# Designing a minibinder against MraZ

The target was the transcriptional regulator MraZ from a Gemmatimonadota bacterium.

Target sequence: MSGLLGRHEFQIDAKGRVSLPSAFRRVVSAEPMVLLQWQPTHLELFPCETWTDIQKNLLTHRRAKKDGGAYLRRITASAVEVEPDAHGRIRIPGWLREQAGLGDSVLFIGALDRIELWHPDRFEEQLRTGQEDDDDFAAQIFG

Starting binder sequence: SSQYEQKLAMFRALLALLAELRRLIQTASPEERDAYFQLYNQVYSVAIRMAYILQRMQRERGADSGFDDDDDDDNQ

Predicted complex (target, then binder):
Amino acid sequence: MSGLLGRHEFQIDAKGRVSLPSAFRRVVSAEPMVLLQWQPTHLELFPCETWTDIQKNLLTHRRAKKDGGAYLRRITASAVEVEPDAHGRIRIPGWLREQAGLGDSVLFIGALDRIELWHPDRFEEQLRTGQEDDDDFAAQIFG
Amino acid sequence: SSQYEQKLAMFRALLALLAELRRLIQTASPEERDAYFQLYNQVYSVAIRMAYILQRMQRERGADSGFDDDDDDDNQ
């Protein structure tokens, strides 16, 4: 895994394919990646290594019930394996695209050990208008 | 600026919390695990957004922002 930061915007074609930025292709293995919806606002794309670590943390050797199991079930139900084709494109399933509110293009956001896929206007809008909510969240935890 | 330094301190605190939550998740009871993981994901999302805000703020402190392009921050 690398500390990925950076943003790249590409068009989604008629078959739901979009180029994976070349900067991100160099840090991912040849193994399939996992695309899923963690938050309602965007999709997350995990390199194989990162997803393996998440499965280990989520689905540990324990089999006890969890009070908030609906959250984990929703996340795993949305998970899809994706692999770049020979031209470096990945296919975003239509239902995931629709659930995440993606349009005709995708903004790829490097997020350290994973990649986020956003509607281009939503990420910048959230940075611009959501700072107070983010600051309040942080203050609530530490203040 | 004082705003930059405050946000940087928040960001660093969020990163420390992520590390702690990873440890807590490993040993959490079944009842705690889902809640810790939800919190981890929330903290992660906020931290990523703060990282991009800080990156933008730092560029503006060191340069004229009038002609920056959108893809300037792949890696610093």

All structures and binding changes described here were predicted by computation, and none was measured.

## The middle of the interface and the site around target I109

Step 1 made two substitutions, I25Y and S45K, in the starting binder, which served as the first template. I25 on binder helix 1 had only grazed target N57, as S45 on helix 2 had target Q39. Predicted affinity was far lower, and the variant could not be placed reliably on the target. There may have been too little room for the larger side chains, though neither could be blamed individually.

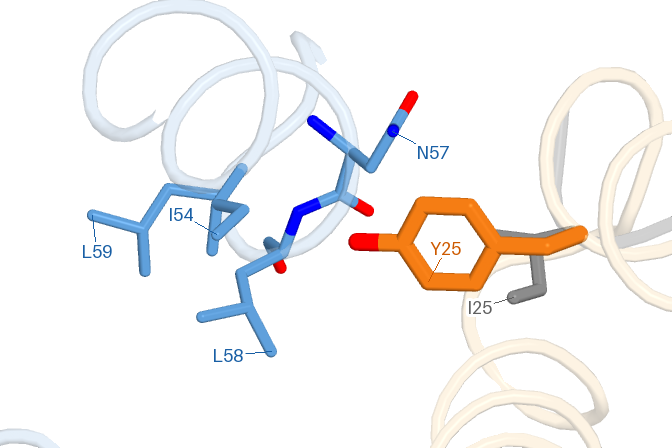
I25Y overlaid on the template's pose near target I54, N57 and L58, with the old side chain gray, the new one orange and target residues blue. Only one of the repeated predictions is pictured each time, with dashes for its possible hydrogen bonds; the discussion ignores those that don't recur across predictions.

Step 2 tried Y52Q. This binder tyrosine lay against target L5, G6, I109, F123 and L127 and hydrogen-bonded to the backbone of G6 and G110. The variant came out far behind in the prediction, with no dependable pose. Glutamine can form hydrogen bonds, but it probably could neither fill this hydrophobic site nor reach the same backbone groups.

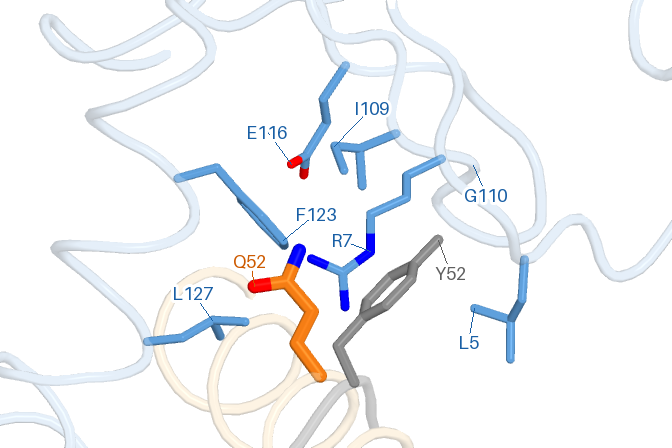
Y52Q overlaid on the template's pose among target L5, I109, G110, F123 and L127.

Step 3 paired T27M with F37T. Binder T27 brushed target R62, while F37 rested on target W38, L58 and L72. The result was expected to be a weaker binder, and its placement was uncertain. Trading a large ring for a small polar side chain was a plausible cost, although T27M may have contributed.

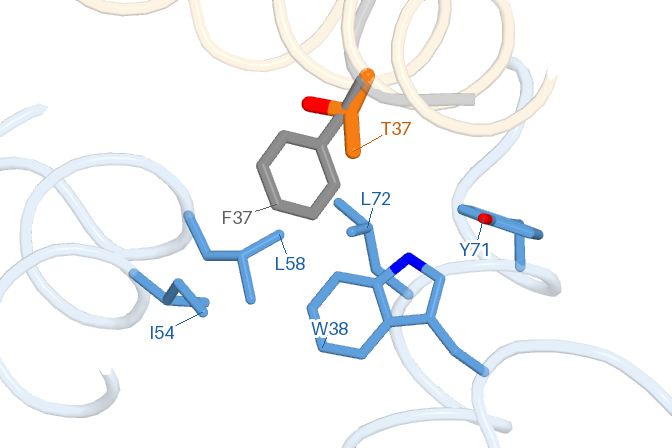
F37T overlaid on the template's pose beside target W38, L58 and L72.

Step 4 introduced A51Y, where the binder's alanine had no persistent target contact. Predicted affinity was higher, and this variant became the template. The tyrosine lay against target L5, presumably covering hydrophobic surface beyond a methyl group's reach. The pose also shifted: binder F37 and N41 left target W38, and binder Q38 left target Y71.

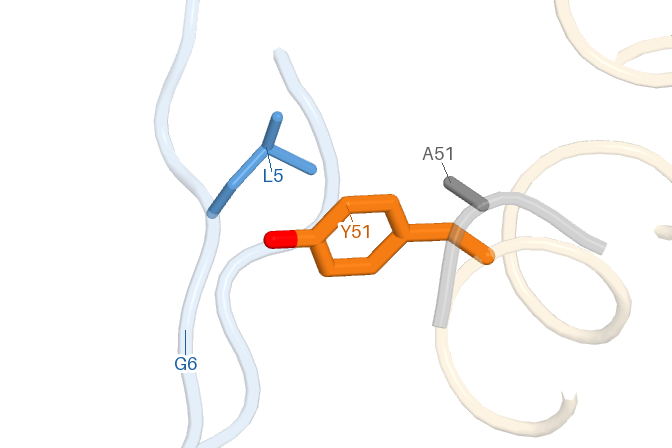
A51Y beside target L5 and G6.

## The two ends of helix 2 and the face of helix 1

Step 5 combined R49W and R56P. Binder R49 lay along target Q126 and L127 and formed a salt bridge with D134, whereas R56 only skimmed target E124 and R128. The pair came out far behind in the prediction, without a trustworthy pose. Tryptophan could not keep the salt bridge, and proline tends to disrupt a helix, so either could have been responsible.

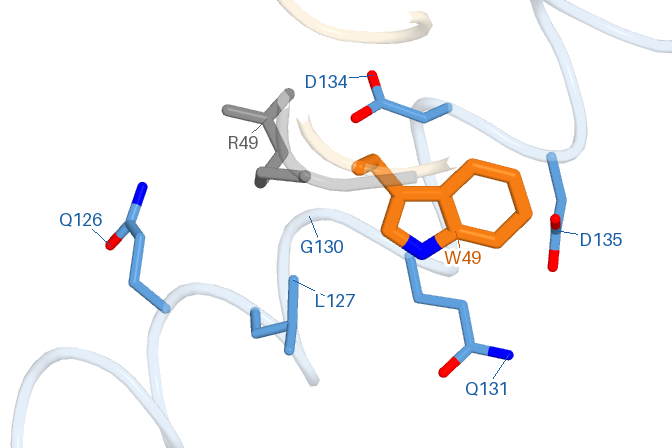
R49W near target Q126, L127 and D134.

In step 6, D34F replaced a binder aspartate in marginal contact with target H61. Predicted affinity was lower. The phenylalanine did settle against H61, so the contacts did not explain the loss. Removing a negative charge near target R62 and K65 may have mattered in this pose.

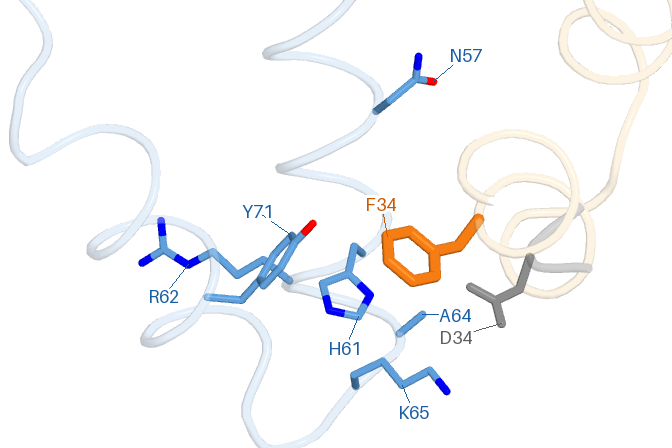
D34F near target H61, R62 and K65.

Step 7 changed both neighbouring tyrosines with Y51E and Y52F. Binder Y51 covered target L5, while Y52 touched target G6, R7, I109, F123 and L127 and retained its backbone hydrogen bonds. This was expected to be a much weaker binder, and no reliable pose emerged. Phenylalanine lacks the hydroxyl for those bonds, and glutamate would bring charge beside a leucine, but the two effects could not be separated.

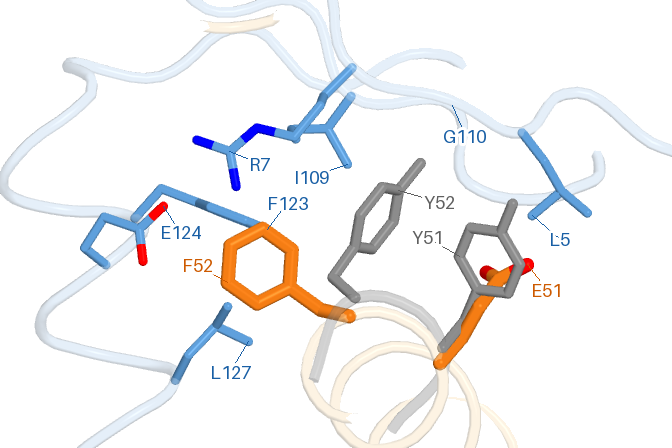
Y51E and Y52F overlaid on the template's pose near target L5, I109, G110 and F123.

Step 8 made A13L and R56E. Binder A13 sat against target F142, and R56 was loosely near target E124 and R128. The variant came out behind in the prediction. L13 still touched F142, E56 found no lasting partner, and binder I53 lost contact with target L127. Repulsion between the new glutamate and target E124 was one possible cause.

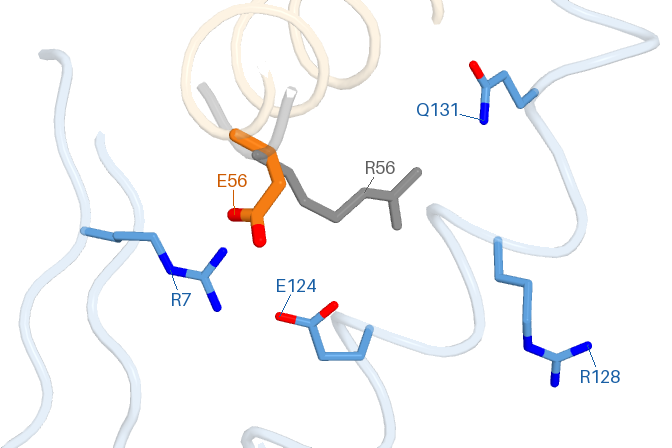
R56E near target E124, R128 and Q131.

Step 9 coupled K7L with R56H, replacing a binder lysine salt-bridged to target D135 and the arginine that skimmed target E124 and R128. Predicted affinity was much lower, and the binding mode was unresolved. Leucine could not pair with D135, which offered an explanation without excluding a cost from the histidine.

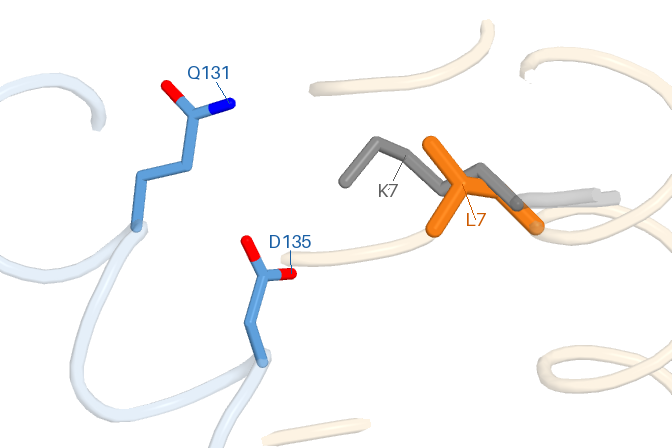
K7L beside target Q131 and D135.

In step 10, K7L came with F37H. In the template, binder K7 paired with target D135, while F37 now only grazed target N57. This variant also came out far behind in the prediction and could not be positioned with confidence. The shared substitution cast suspicion on losing the lysine, but K7L was never tested alone.

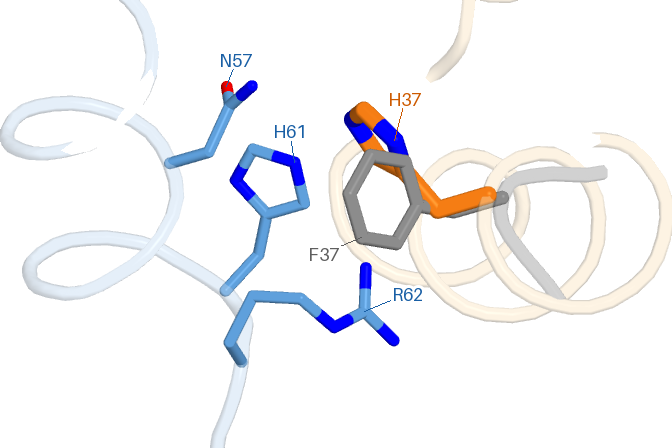
F37H overlaid on the template's pose near target N57, H61 and R62.

Step 11 tried A13K alone, at the binder alanine facing target F142. Predicted affinity was essentially unchanged, so the template kept alanine. The lysine still lay against F142, probably using its hydrocarbon stem while its charge stayed in solvent.

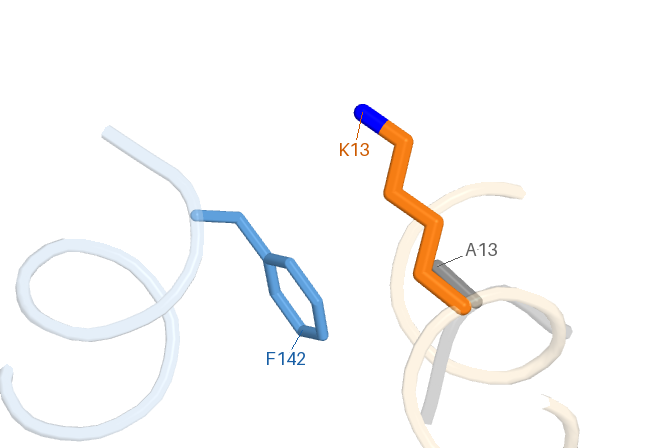
A13K beside target F142.

Step 12 made F37L, at the binder ring that brushed target N57. The variant came out level in the prediction and was not adopted. Leucine made no sustained contact, and binder M10 slipped off target A138. In this pose the ring apparently contributed little that a smaller hydrophobic side chain could not.

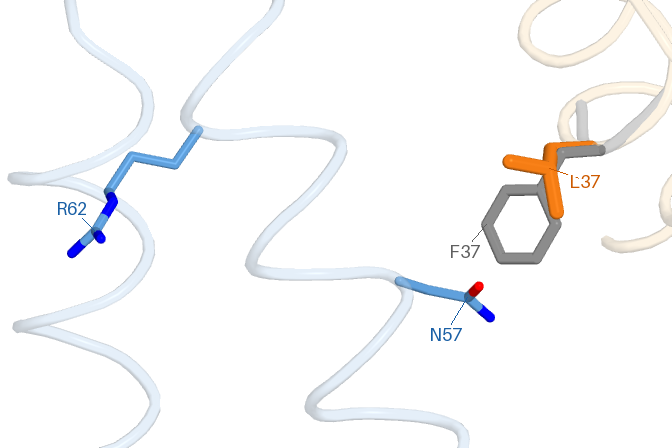
F37L near target N57 and R62.

## Around target A111 and F137

Step 13 joined I48W with Y51I. Binder I48 nestled against target A111 and L112, and Y51 against target L5. The result was expected to be a far weaker binder, with no credible pose. Tryptophan may have been too bulky for this close fit, while isoleucine may have given up what the tyrosine had gained.

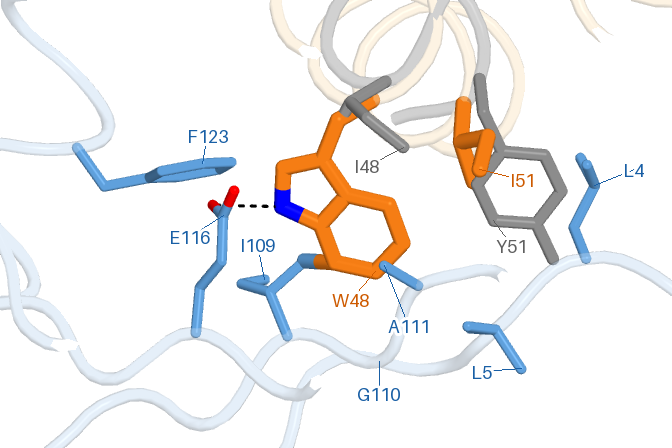
I48W and Y51I near target L5, I109, G110 and A111.

Step 14 made V43A and Y44H. Binder V43 touched target F137; Y44 lay against target A111, L112 and R114, hydrogen-bonding to R114 and the A111 backbone. Predicted affinity was much higher, and both substitutions entered the template. A43 still met F137. H44 kept the backbone bond and the contacts with A111 and R114, but now hydrogen-bonded to target D113 in place of R114. The pose shifted, bringing binder L14, D34 and F37 onto target F137, A64 and W38, respectively. The smaller polar ring may have allowed a better seating of both helices, though this step alone could not divide the credit.

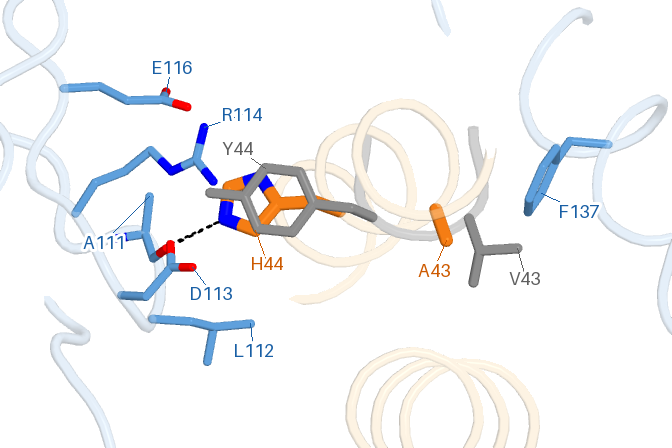
Y44H and V43A with target A111, D113, R114 and F137.

## The edge near target H61

Step 15 applied A13K and D34F to the new template. Binder A13 faced target F142, and D34 now touched target H61 and A64, with a hydrogen bond to H61 and a salt bridge to K65. The variant was expected to bind about as well, and the template stood. K13 stayed on F142, while F34 lay against target H61 and Y71. The contact with Y71, absent in step 6, may have offset the lost polar bonds.

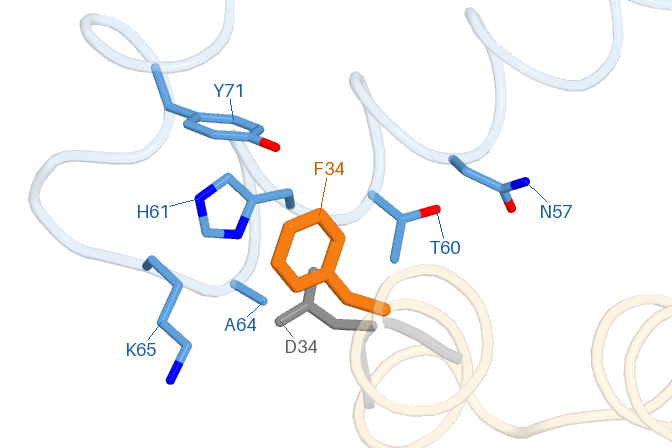
D34F among target H61, A64, K65 and Y71.

Step 16 combined D34F with the reversion A43V, changing the same aspartate and the binder alanine on target F137. It came out about even in the prediction and was not carried forward. F34 again met target H61 and Y71, and V43 met F137. Binder L17 gained target I141, while binder L14 and L39 lost F137. Since valine could return without evident cost, Y44H was the likelier source of the gain in step 14, although D34F kept this from being a clean test.

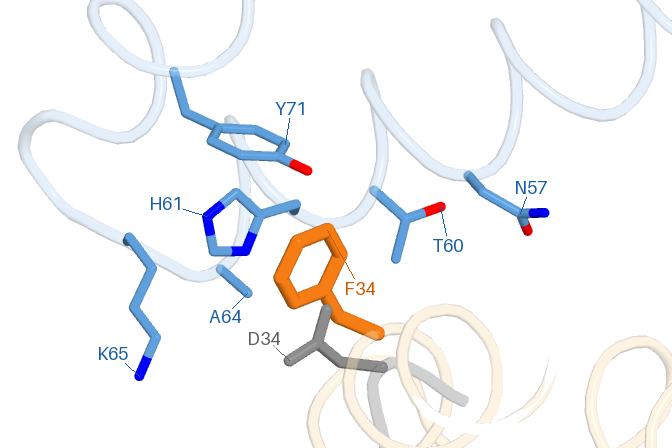
D34F near target N57, T60, H61 and Y71.

## Along helix 2 toward target F123 and E124

Step 17 tried Q42R and I48V. Binder Q42 rested on target F137, and I48 on target A111 and L112. Predicted affinity hardly moved, and the template was retained. Both replacements preserved those contacts, and binder H44 also reached L112. Valine, branched and hydrophobic like isoleucine, seemed an adequate fit, and the arginine's stem probably stood in for that of glutamine.

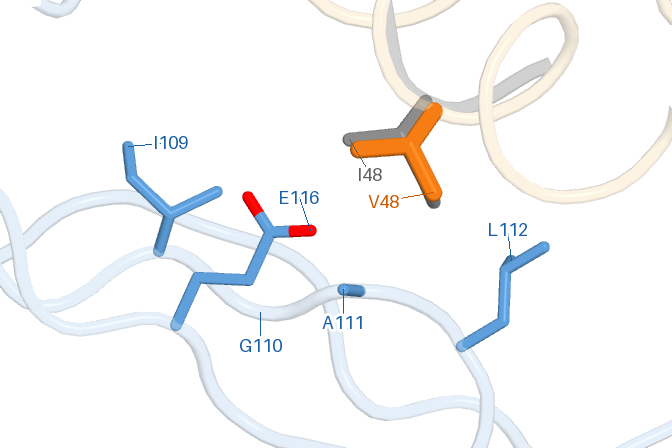
I48V beside target A111 and L112.

Step 18 made R56Q, at a binder arginine that in this template formed a salt bridge with target E124. The variant was expected to be neither a stronger nor a weaker binder, so arginine stayed. Glutamine held no regular contact, suggesting that the bridge was worth little, as is common for charge pairs exposed to water.

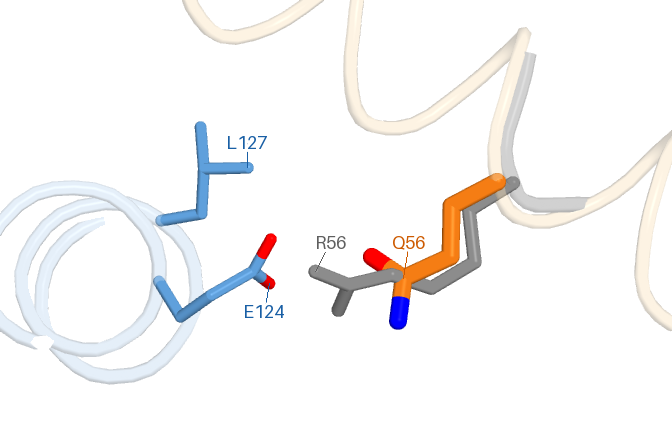
R56Q near target E124 and L127.

Step 19 paired L15F with Y52H. Binder L15 touched target L112, while Y52 sat among target G6, I109, F123 and L127, bonded to the G6 and G110 backbone. The variant came out far behind in the prediction. F15 stayed on L112, and H52 kept the tyrosine's packing partners and added target R7, but the backbone hydrogen bonds were gone. Binder D34 and R49 also lost target A64 and Q126, respectively. Histidine was probably too short to bond as tyrosine had, though L15F may have shared the blame.

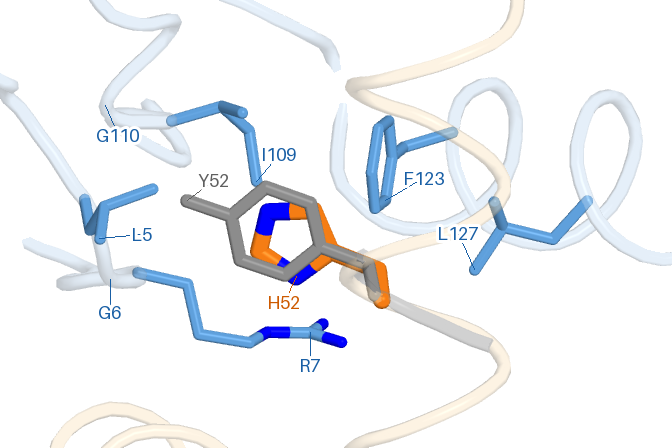
Y52H among target G6, I109, G110, F123 and L127.

## The whole interface

The best design was the template from step 14, carrying V43A, Y44H and A51Y. Its predicted affinity was far higher than the starting binder's, and its interface was modelled with confidence.

Final binder sequence: SSQYEQKLAMFRALLALLAELRRLIQTASPEERDAYFQLYNQAHSVAIRMYYILQRMQRERGADSGFDDDDDDDNQ

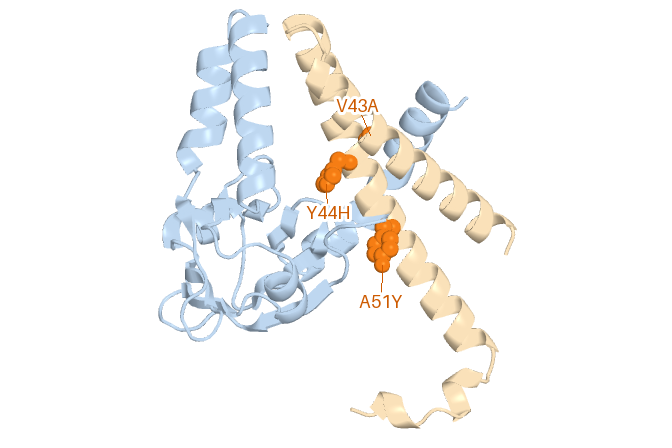
The final complex, with the target pale blue, the binder pale orange and side chains that differ from the start as orange spheres.

The predictions favored a helix that combined hydrophobic packing with hydrogen bonds to the target's backbone. Binder position 52 called for tyrosine, with its ring among target I109, F123 and L127 and its hydroxyl within reach of G6 and G110. A second tyrosine at 51 covered target L5. At 44, histidine bonded to target A111 and D113 and was the probable source of the largest gain. Position 48 suited a compact branched side chain, either isoleucine or valine.

Around this core, binder L14, L17, L39 and V46 supplied a hydrophobic face for target F137 and F142, though they were never varied. Binder positions 13, 42 and 43 tolerated some change, as did 56 with glutamine, while phenylalanine at 34 was tolerated only in the later pose. At 37, phenylalanine or leucine looked safer than a polar residue.

Above all, the predictions argued against replacing binder Y52. On the weaker evidence of paired substitutions, they also disfavored bulk at 48, larger residues at 25 and 45, proline or glutamate at 56, and giving up the salt bridges from binder R49 to target D134 and, in the earlier pose, from binder K7 to target D135.